# Design review: a minibinder against DNA-deoxyinosine glycosylase

Target, DNA-deoxyinosine glycosylase from Pseudomonadota: MADNELTGLAPNCLPTAKVLVLGSMPGVASLKQQQYYGHPRNAFWPIMASLLQFPLSLSYPERLARLQQQGVALWDVIGRCQRQGSLDSAIRAEQANDFTSLFARLPQLRAIAFNGAKAGQSFQRRVLPVAALPLGVSLLYLPSTSPAHASLSFQQKLIEWQKLSAFLSS

Starting binder, 78 residues: SNLSFEENVSYYYRLLVGYALAGNREMMERTTDDMLRRFPEEEIFDLMEKIADRAIDEGLGGIMFAVLQVVLEKLENQ

Predicted structure:
Amino acid sequence: MADNELTGLAPNCLPTAKVLVLGSMPGVASLKQQQYYGHPRNAFWPIMASLLQFPLSLSYPERLARLQQQGVALWDVIGRCQRQGSLDSAIRAEQANDFTSLFARLPQLRAIAFNGAKAGQSFQRRVLPVAALPLGVSLLYLPSTSPAHASLSFQQKLIEWQKLSAFLSS
Amino acid sequence: SNLSFEENVSYYYRLLVGYALAGNREMMERTTDDMLRRFPEEEIFDLMEKIADRAIDEGLGGIMFAVLQVVLEKLENQ
């Protein structure tokens, strides 16, 4: 691959995933560490540890395995660079990750949970025009876990994020 | 030293995204060097998250990977 162009993180999922959690695009800390939600003050992992009942002290690969085992998949909406000045509609679709392919890999998907408003906005703008949402999938609009968006306390975020648990049962 | 966090977000958004749209890698690098000199790494993470949010609001989320690449390269060289 010429130029070593930066891209987003690969999806973390199993075919048994019931909830897909999407951010808008990876942050600098996550790209630096090559770990989802890598900012040390991001509430995502503490929230998941509370909801899915695993110790936060687990290593990153063990935390990912716990998400997978309990039916939670991870990705981001925007994972590729858009070239300046290109207005070709095929090139516009390259900004968003390929959700048609992902949805085909997740036949048990029940919900998509947007981590922050920008994820939901990006999904509507970039994904829905070119990829069909699977039938019966609910859309959950959850408060951002990023420390840069501090309008809600941790407990307030936890209450909202608990909504995804309804889709993980049975 | 007189700029608020939100004023710094606006300042660096305008420069980094503007230079990326213009293809001006040199000025992206100089702006990033200035930003890294002024703020600790954790604050850089916070600034970049807000810059990305604004870019997404403007329909420019994809160009942010060019900006992120420069920032990441500079952070790795510290």
């Amino acid at each position: 691959m010429a130029d070593n162009e930066l891209t987003g993180l690969a999806p973390n999922c199993l075919p048994t995933a019931k909830v897909l959690v999407l951010g808008s695009m990876p942050g600098v800390a996550s790209l630096k560490q090559q770990q989802y939600y890598g900012h040390p003050r991001n509430a995502f992992w503490p929230i998941m540890a509370s909801l899915l009942q695993f110790p936060l002290s687990l290593s990153y690969p063990e935390r990912l395995a716990r998400l997978q085992q309990q039916g939670v998949a991870l990705w981001d909406v925007i994972g590729r660079c858009q070239r300046q000045g290109s207005l070709d509609s095929a090139i516009r679709a390259e900004q968003a990750n390929d959700f048609t392919s992902l949805f085909a890999r997740l036949p048990q998907l029940r919900a998509i949970a947007f981590n922050g408003a920008k994820a939901g906005q990006s999904f509507q703008r970039r994904v829905l025009p070119v990829a069909a949402l699977p039938l019966g999938v609910s859309l959950l609009y959850l408060p951002s876990t990023s420390p840069a968006h501090a309008s809600l306390s941790f407990q307030q975020k936890l209450i909202e994020w608990q909504k995804l648990s309804a889709f993980l049962s049975s | 030293s007189n700029l608020s966090f939100e004023e710094n977000v606006s300042y660096y958004y305008r420069l980094l995204v503007g230079y990326a749209l213009a293809g001006n890698r040199e000025m992206m690098e100089r702006t990033t060097d200035d930003m890294l000199r002024r703020f600790p790494e954790e604050e850089i993470f916070d600034l970049m998250e807000k810059i990305a949010d604004r870019a997404i609001d403007e329909g420019l989320g994809g160009i942010m990977f060019a900006v992120l690449q420069v920032v990441l390269e500079k952070l790795e060289n510290q």

The binder met the target through helices 3 and 4. Helix 3 ran from target V28 and A29 across a polar surface that included H39, R41, K118 and H149. Helix 4 faced target L6, M25, L31 and the loop from I78 to R80.

All structures and binding changes here were model predictions, not measurements. Each candidate was made by mutating the current lead, initially the starting binder, and was compared with it.

## I to F at position 56, D to E at position 57

Binder I56 lay against target M25, I78 and K118, with a backbone hydrogen bond to R125, while D57 packed and formed a salt bridge with K118. The double mutation was predicted to give a worse binder and was dropped.

E57 kept the salt bridge, but F56 lost I78 and R125, and binder D53 lost its hydrogen bond to target H149. The larger side chains may have unsettled helix 3, though neither was tested alone.

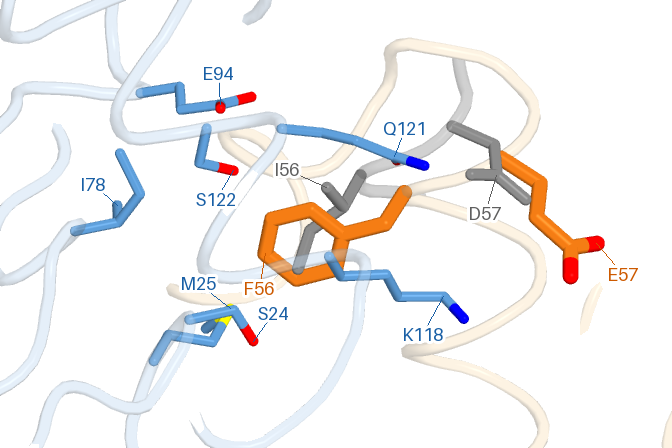
Positions 56 (I to F) and 57 (D to E), old side chains gray and new orange, with target M25, I78 and K118 in blue. The close-ups each come from a single predicted structure, whose polar contacts are dashed; the description keeps to bonds found in a majority of the models.

## I to L at position 63, F to L at position 65

Binder I63 grazed target Q95, whereas F65 nestled among L6 to G8, M25, P26 and I78 to R80. The paired leucines made predicted binding weaker, so the current lead stood.

L63 only brushed target I91, and L65 gained C81 but lost L6, G8, P26 and I78. Leucine probably underfilled this pocket, although position 63 may have contributed.

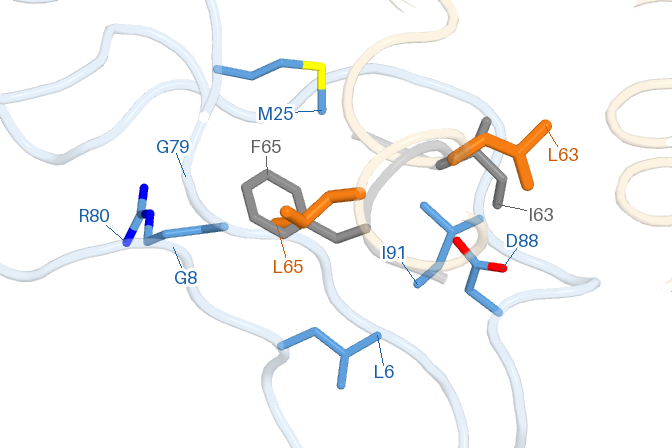
Positions 63 (I to L) and 65 (F to L), with target L6, M25, R80 and I91.

## F to Y at position 45, G to A at position 61

Binder F45 rested on target V28, A29 and H39, and G61 skimmed M25, I78 and Q95. Given both mutations, the model expected improved binding, and this candidate became the current lead.

Y45 kept the ring's contacts and added target P40. A61 settled against I78 and E94, its backbone hydrogen-bonding to E94. Alanine also favors a helix more than glycine does, but either mutation could have supplied the gain.

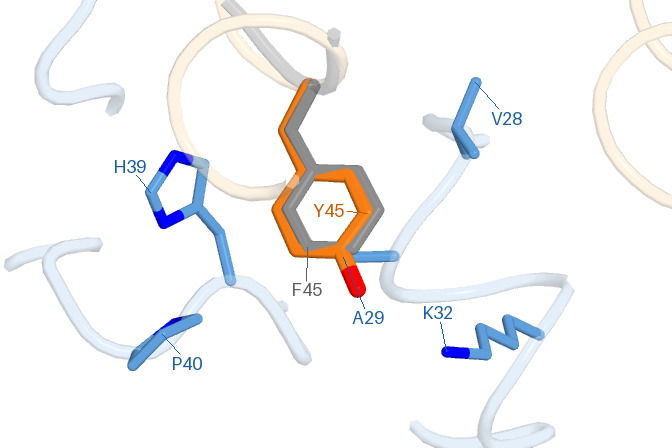
F to Y at position 45, with target V28, A29, H39 and P40.

## F to W at position 65

Binder F65 occupied the pocket lined by target L6, T7, M25, P26 and I78 to C81. With tryptophan there, the binder's predicted hold tightened greatly, and the mutation was carried forward.

W65 retained most of that lining, reached G8 and hydrogen-bonded to the backbone of G79. The larger ring likely filled the pocket better, and its NH offered a donor that phenylalanine lacks.

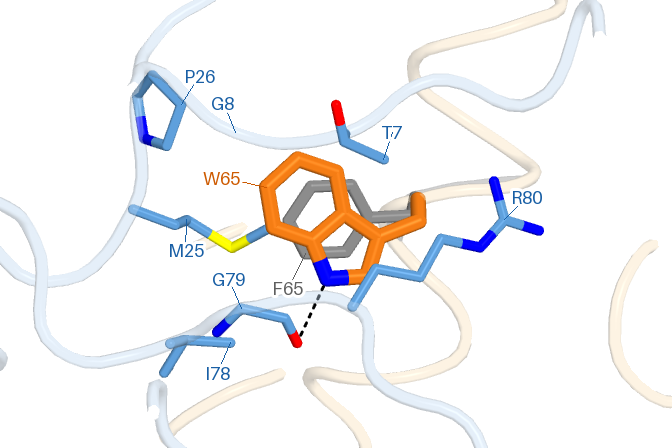
F to W at position 65, with target G8, M25, P26 and G79.

## E to V at position 42

Binder E42 touched target P40 and formed a salt bridge with R41. Valine was predicted to be a roughly neutral change and was not kept.

V42 made only glancing contact with H39 and R41. The salt bridge apparently contributed little, perhaps because binder D46 also paired with R41.

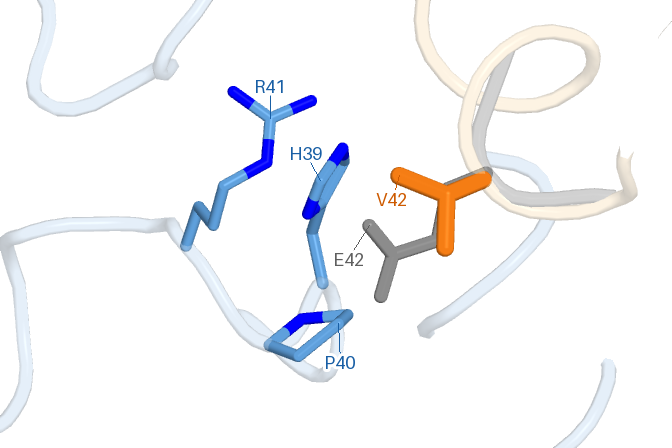
E to V at position 42, with target H39, P40 and R41.

## G to D at position 59

Binder G59, in the loop between helices 3 and 4, lightly touched target E94 and R126. Aspartate made little difference to computed binding, and the current lead stayed.

D59 formed salt bridges with target R125 and R126. The cost of taking charges out of water may have offset their attraction.

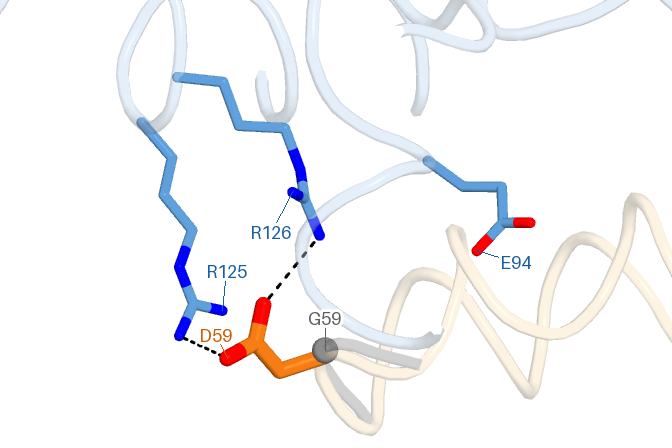
G to D at position 59, with target E94, R125 and R126.

## I to E at position 56, W to L at position 65

Binder I56 contacted target I78, K118 and R125, while W65 filled its pocket and bonded to G79. Given these mutations, the model expected greatly diminished binding, and both were discarded.

E56 hydrogen-bonded to target S24 but left I78 and R125. L65 touched only L6, I78, C81 and Q95. This second setback involving leucine supported a need for a large ring, though a charge beside nonpolar M25 may also have hurt.

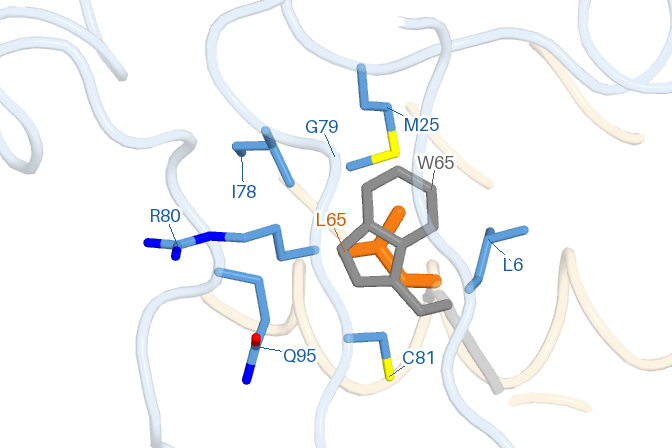
W to L at position 65, with target L6, M25, I78, G79 and C81.

## Y to L at position 45, E to F at position 49

Binder Y45 covered target V28, A29, H39 and P40, and E49 hydrogen-bonded to S146. With both replaced, the modelled hold loosened sharply, so the current lead remained.

L45 lost P40, and F49 lay against S146 and A148 without the hydrogen bond. Losing the ring at 45, the polar partner for S146, or both could explain the drop.

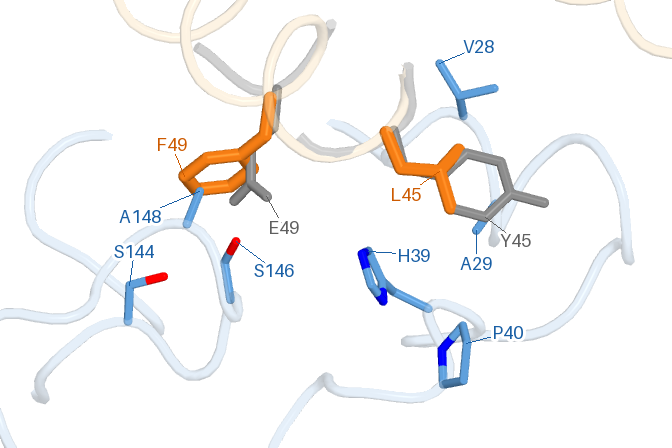
Positions 45 (Y to L) and 49 (E to F), with target V28, P40, S146 and A148.

## L to E at position 75

Binder L75 scarcely reached target V28. Glutamate gave a worse predicted binder and was set aside.

E75 gained a salt bridge with target K32, so the contacts did not explain the result. Leucine may have supported the binder's own packing.

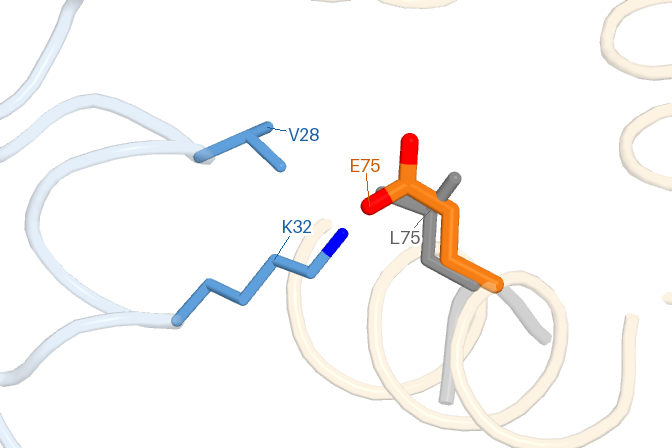
L to E at position 75, with target V28 and K32.

## L to I at position 21, D to W at position 53

Binder L21, in helix 1, had no consistent target contact, while D53 leaned on target K118 and hydrogen-bonded to H149. The pair of mutations made predicted binding weaker and was not retained.

I21 grazed target I91, and W53 spread over K118, S144, S146, A148 and H149. Broader contact perhaps failed to repay the lost hydrogen bond and negative charge near K118, although an effect of I21 could not be excluded.

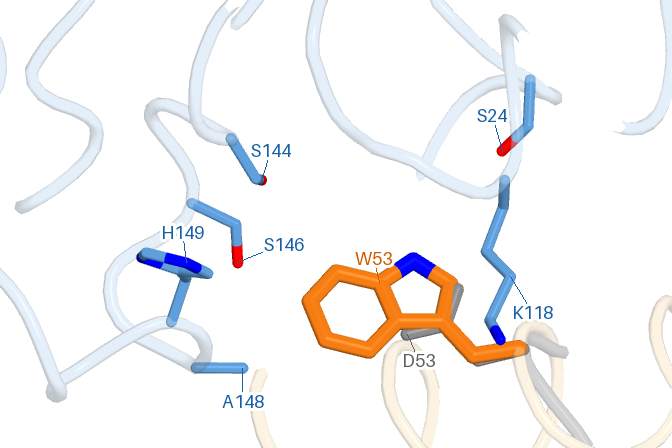
D to W at position 53, with target K118, S146, A148 and H149.

## E to A at position 41, Y to M at position 45

Binder E41 formed a salt bridge with target K32, and Y45 sat on V28, A29, H39 and P40. Given this pair of mutations, the model expected much poorer binding, and the current lead stood.

The binder could not be placed reliably, leaving no new contacts to interpret. Both candidates lacking a ring at 45 fared badly, but each carried a second mutation.

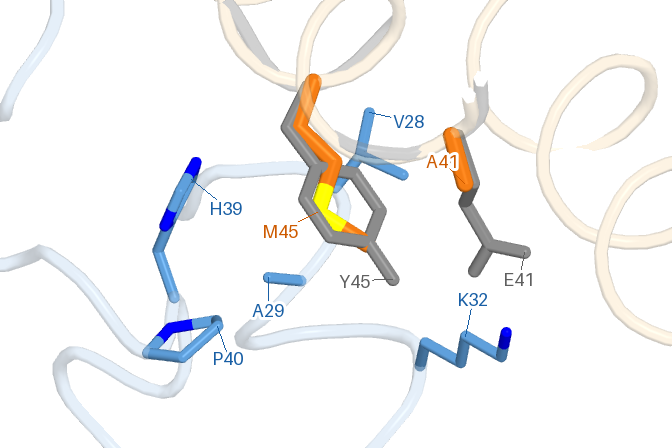
Positions 41 (E to A) and 45 (Y to M), with target V28, K32, H39 and P40.

## M to R at position 64

Binder M64 rested against target M25. With arginine there, the predicted hold loosened greatly, so methionine stayed.

R64 still touched M25 and hydrogen-bonded to S24, but binder I56 lost target I78 and R125, and binder D57 lost its packing against K118. Accommodating a long, charged side chain probably disturbed the neighboring helix.

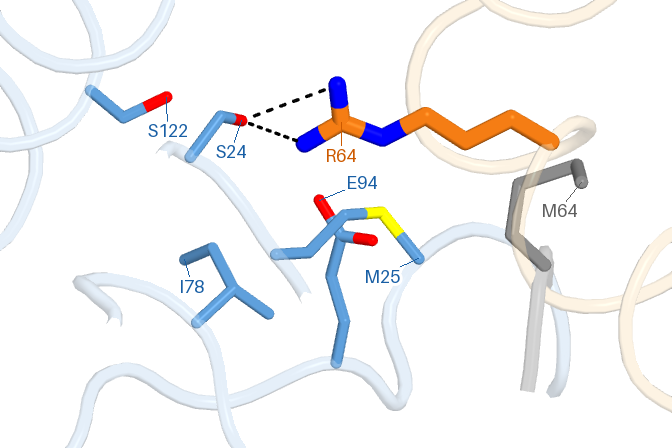
M to R at position 64, with target S24, M25 and I78.

## K to R at position 50, L to M at position 68

Binder K50 touched target A148, and L68 touched L31. The combination was predicted to be a better binder and became the current lead.

R50 kept the same partner, while M68 reached target L6 and V28 as well as L31. Binder L72 gained contact with V28 as binder V71 lost it. Flexible methionine plausibly fitted this hydrophobic patch better, but its effect was not separated from that of R50.

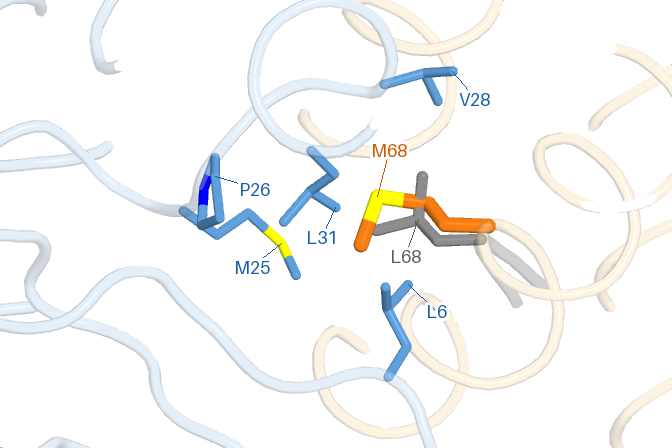
L to M at position 68, with target L6, V28 and L31.

## L to R at position 60, E to K at position 73

Binder L60 lay against target R92, and E73 had no persistent target partner. The mutations left computed binding about the same and were not adopted.

R60 made no lasting contact, K73 brushed target D3, and binder I63 lost its packing against I91. These contacts seemed to matter little, unless the mutations offset each other.

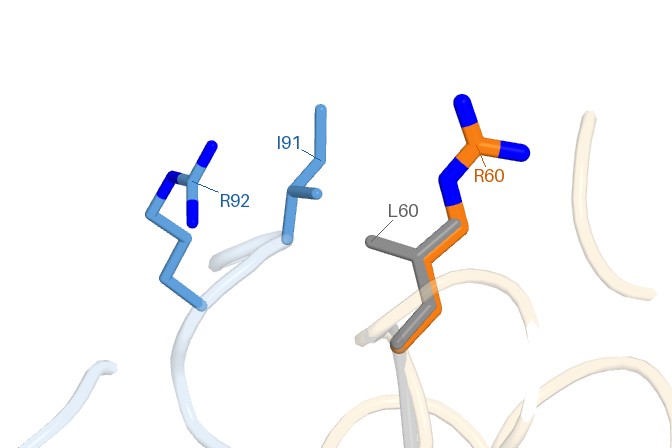
L to R at position 60, with target I91 and R92.

## G to I at position 59

In the current lead, binder G59 just reached target R92 and E94. Given isoleucine, the model expected far weaker binding, and glycine stayed.

No dependable bound arrangement emerged. The loop may need a backbone shape that glycine and aspartate can adopt but that beta-branched isoleucine resists.

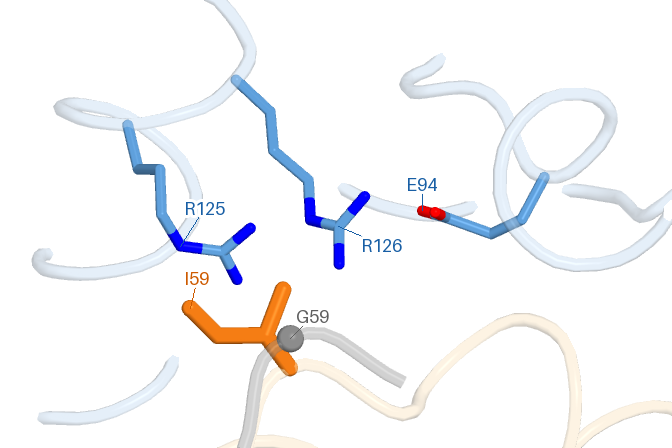
G to I at position 59, with target E94, R125 and R126.

## The final design and what the target wants

The best design, predicted to bind far better than the start, combined F to Y at position 45, K to R at 50, G to A at 61, F to W at 65 and L to M at 68.

Final sequence: SNLSFEENVSYYYRLLVGYALAGNREMMERTTDDMLRRFPEEEIYDLMERIADRAIDEGLAGIMWAVMQVVLEKLENQ

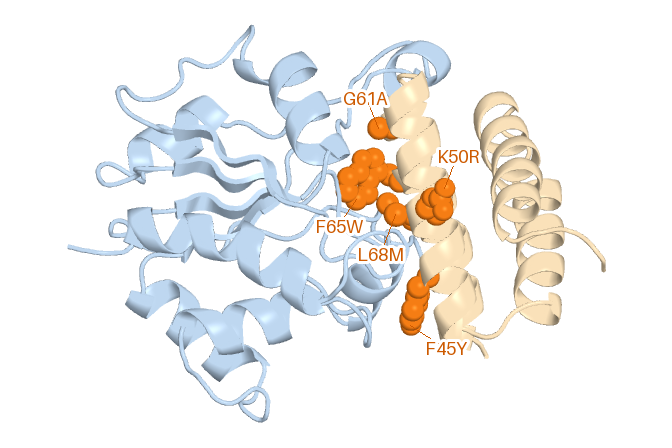
The final complex, with the target pale blue, the binder pale orange and the mutated side chains as orange spheres.

The predictions most clearly favored tryptophan at binder position 65, filling the pocket around target M25, P26 and I78 and bonding to the G79 backbone. It was the only gain traced to a single mutation. Around it, the favored designs had nonpolar side chains: I56 and A61 against target I78, M64 against M25, and M68 and L72 over L6, V28 and L31.

Along helix 3, the predictions favored an aromatic ring at 45 and hydrogen-bonding acids at 49 and 53, facing target S146 and H149, though this evidence came from paired mutations. Binder D46 and D57 supplied salt bridges to target R41 and K118, and R50 rested on A148.

The predictions argued against arginine at 64, isoleucine at 59, glutamate at 75 and, less directly, leucine at 65. New salt bridges at 59 and 75 brought no predicted gain, so the better prospect appeared to be closer hydrophobic fit that preserved the existing hydrogen bonds.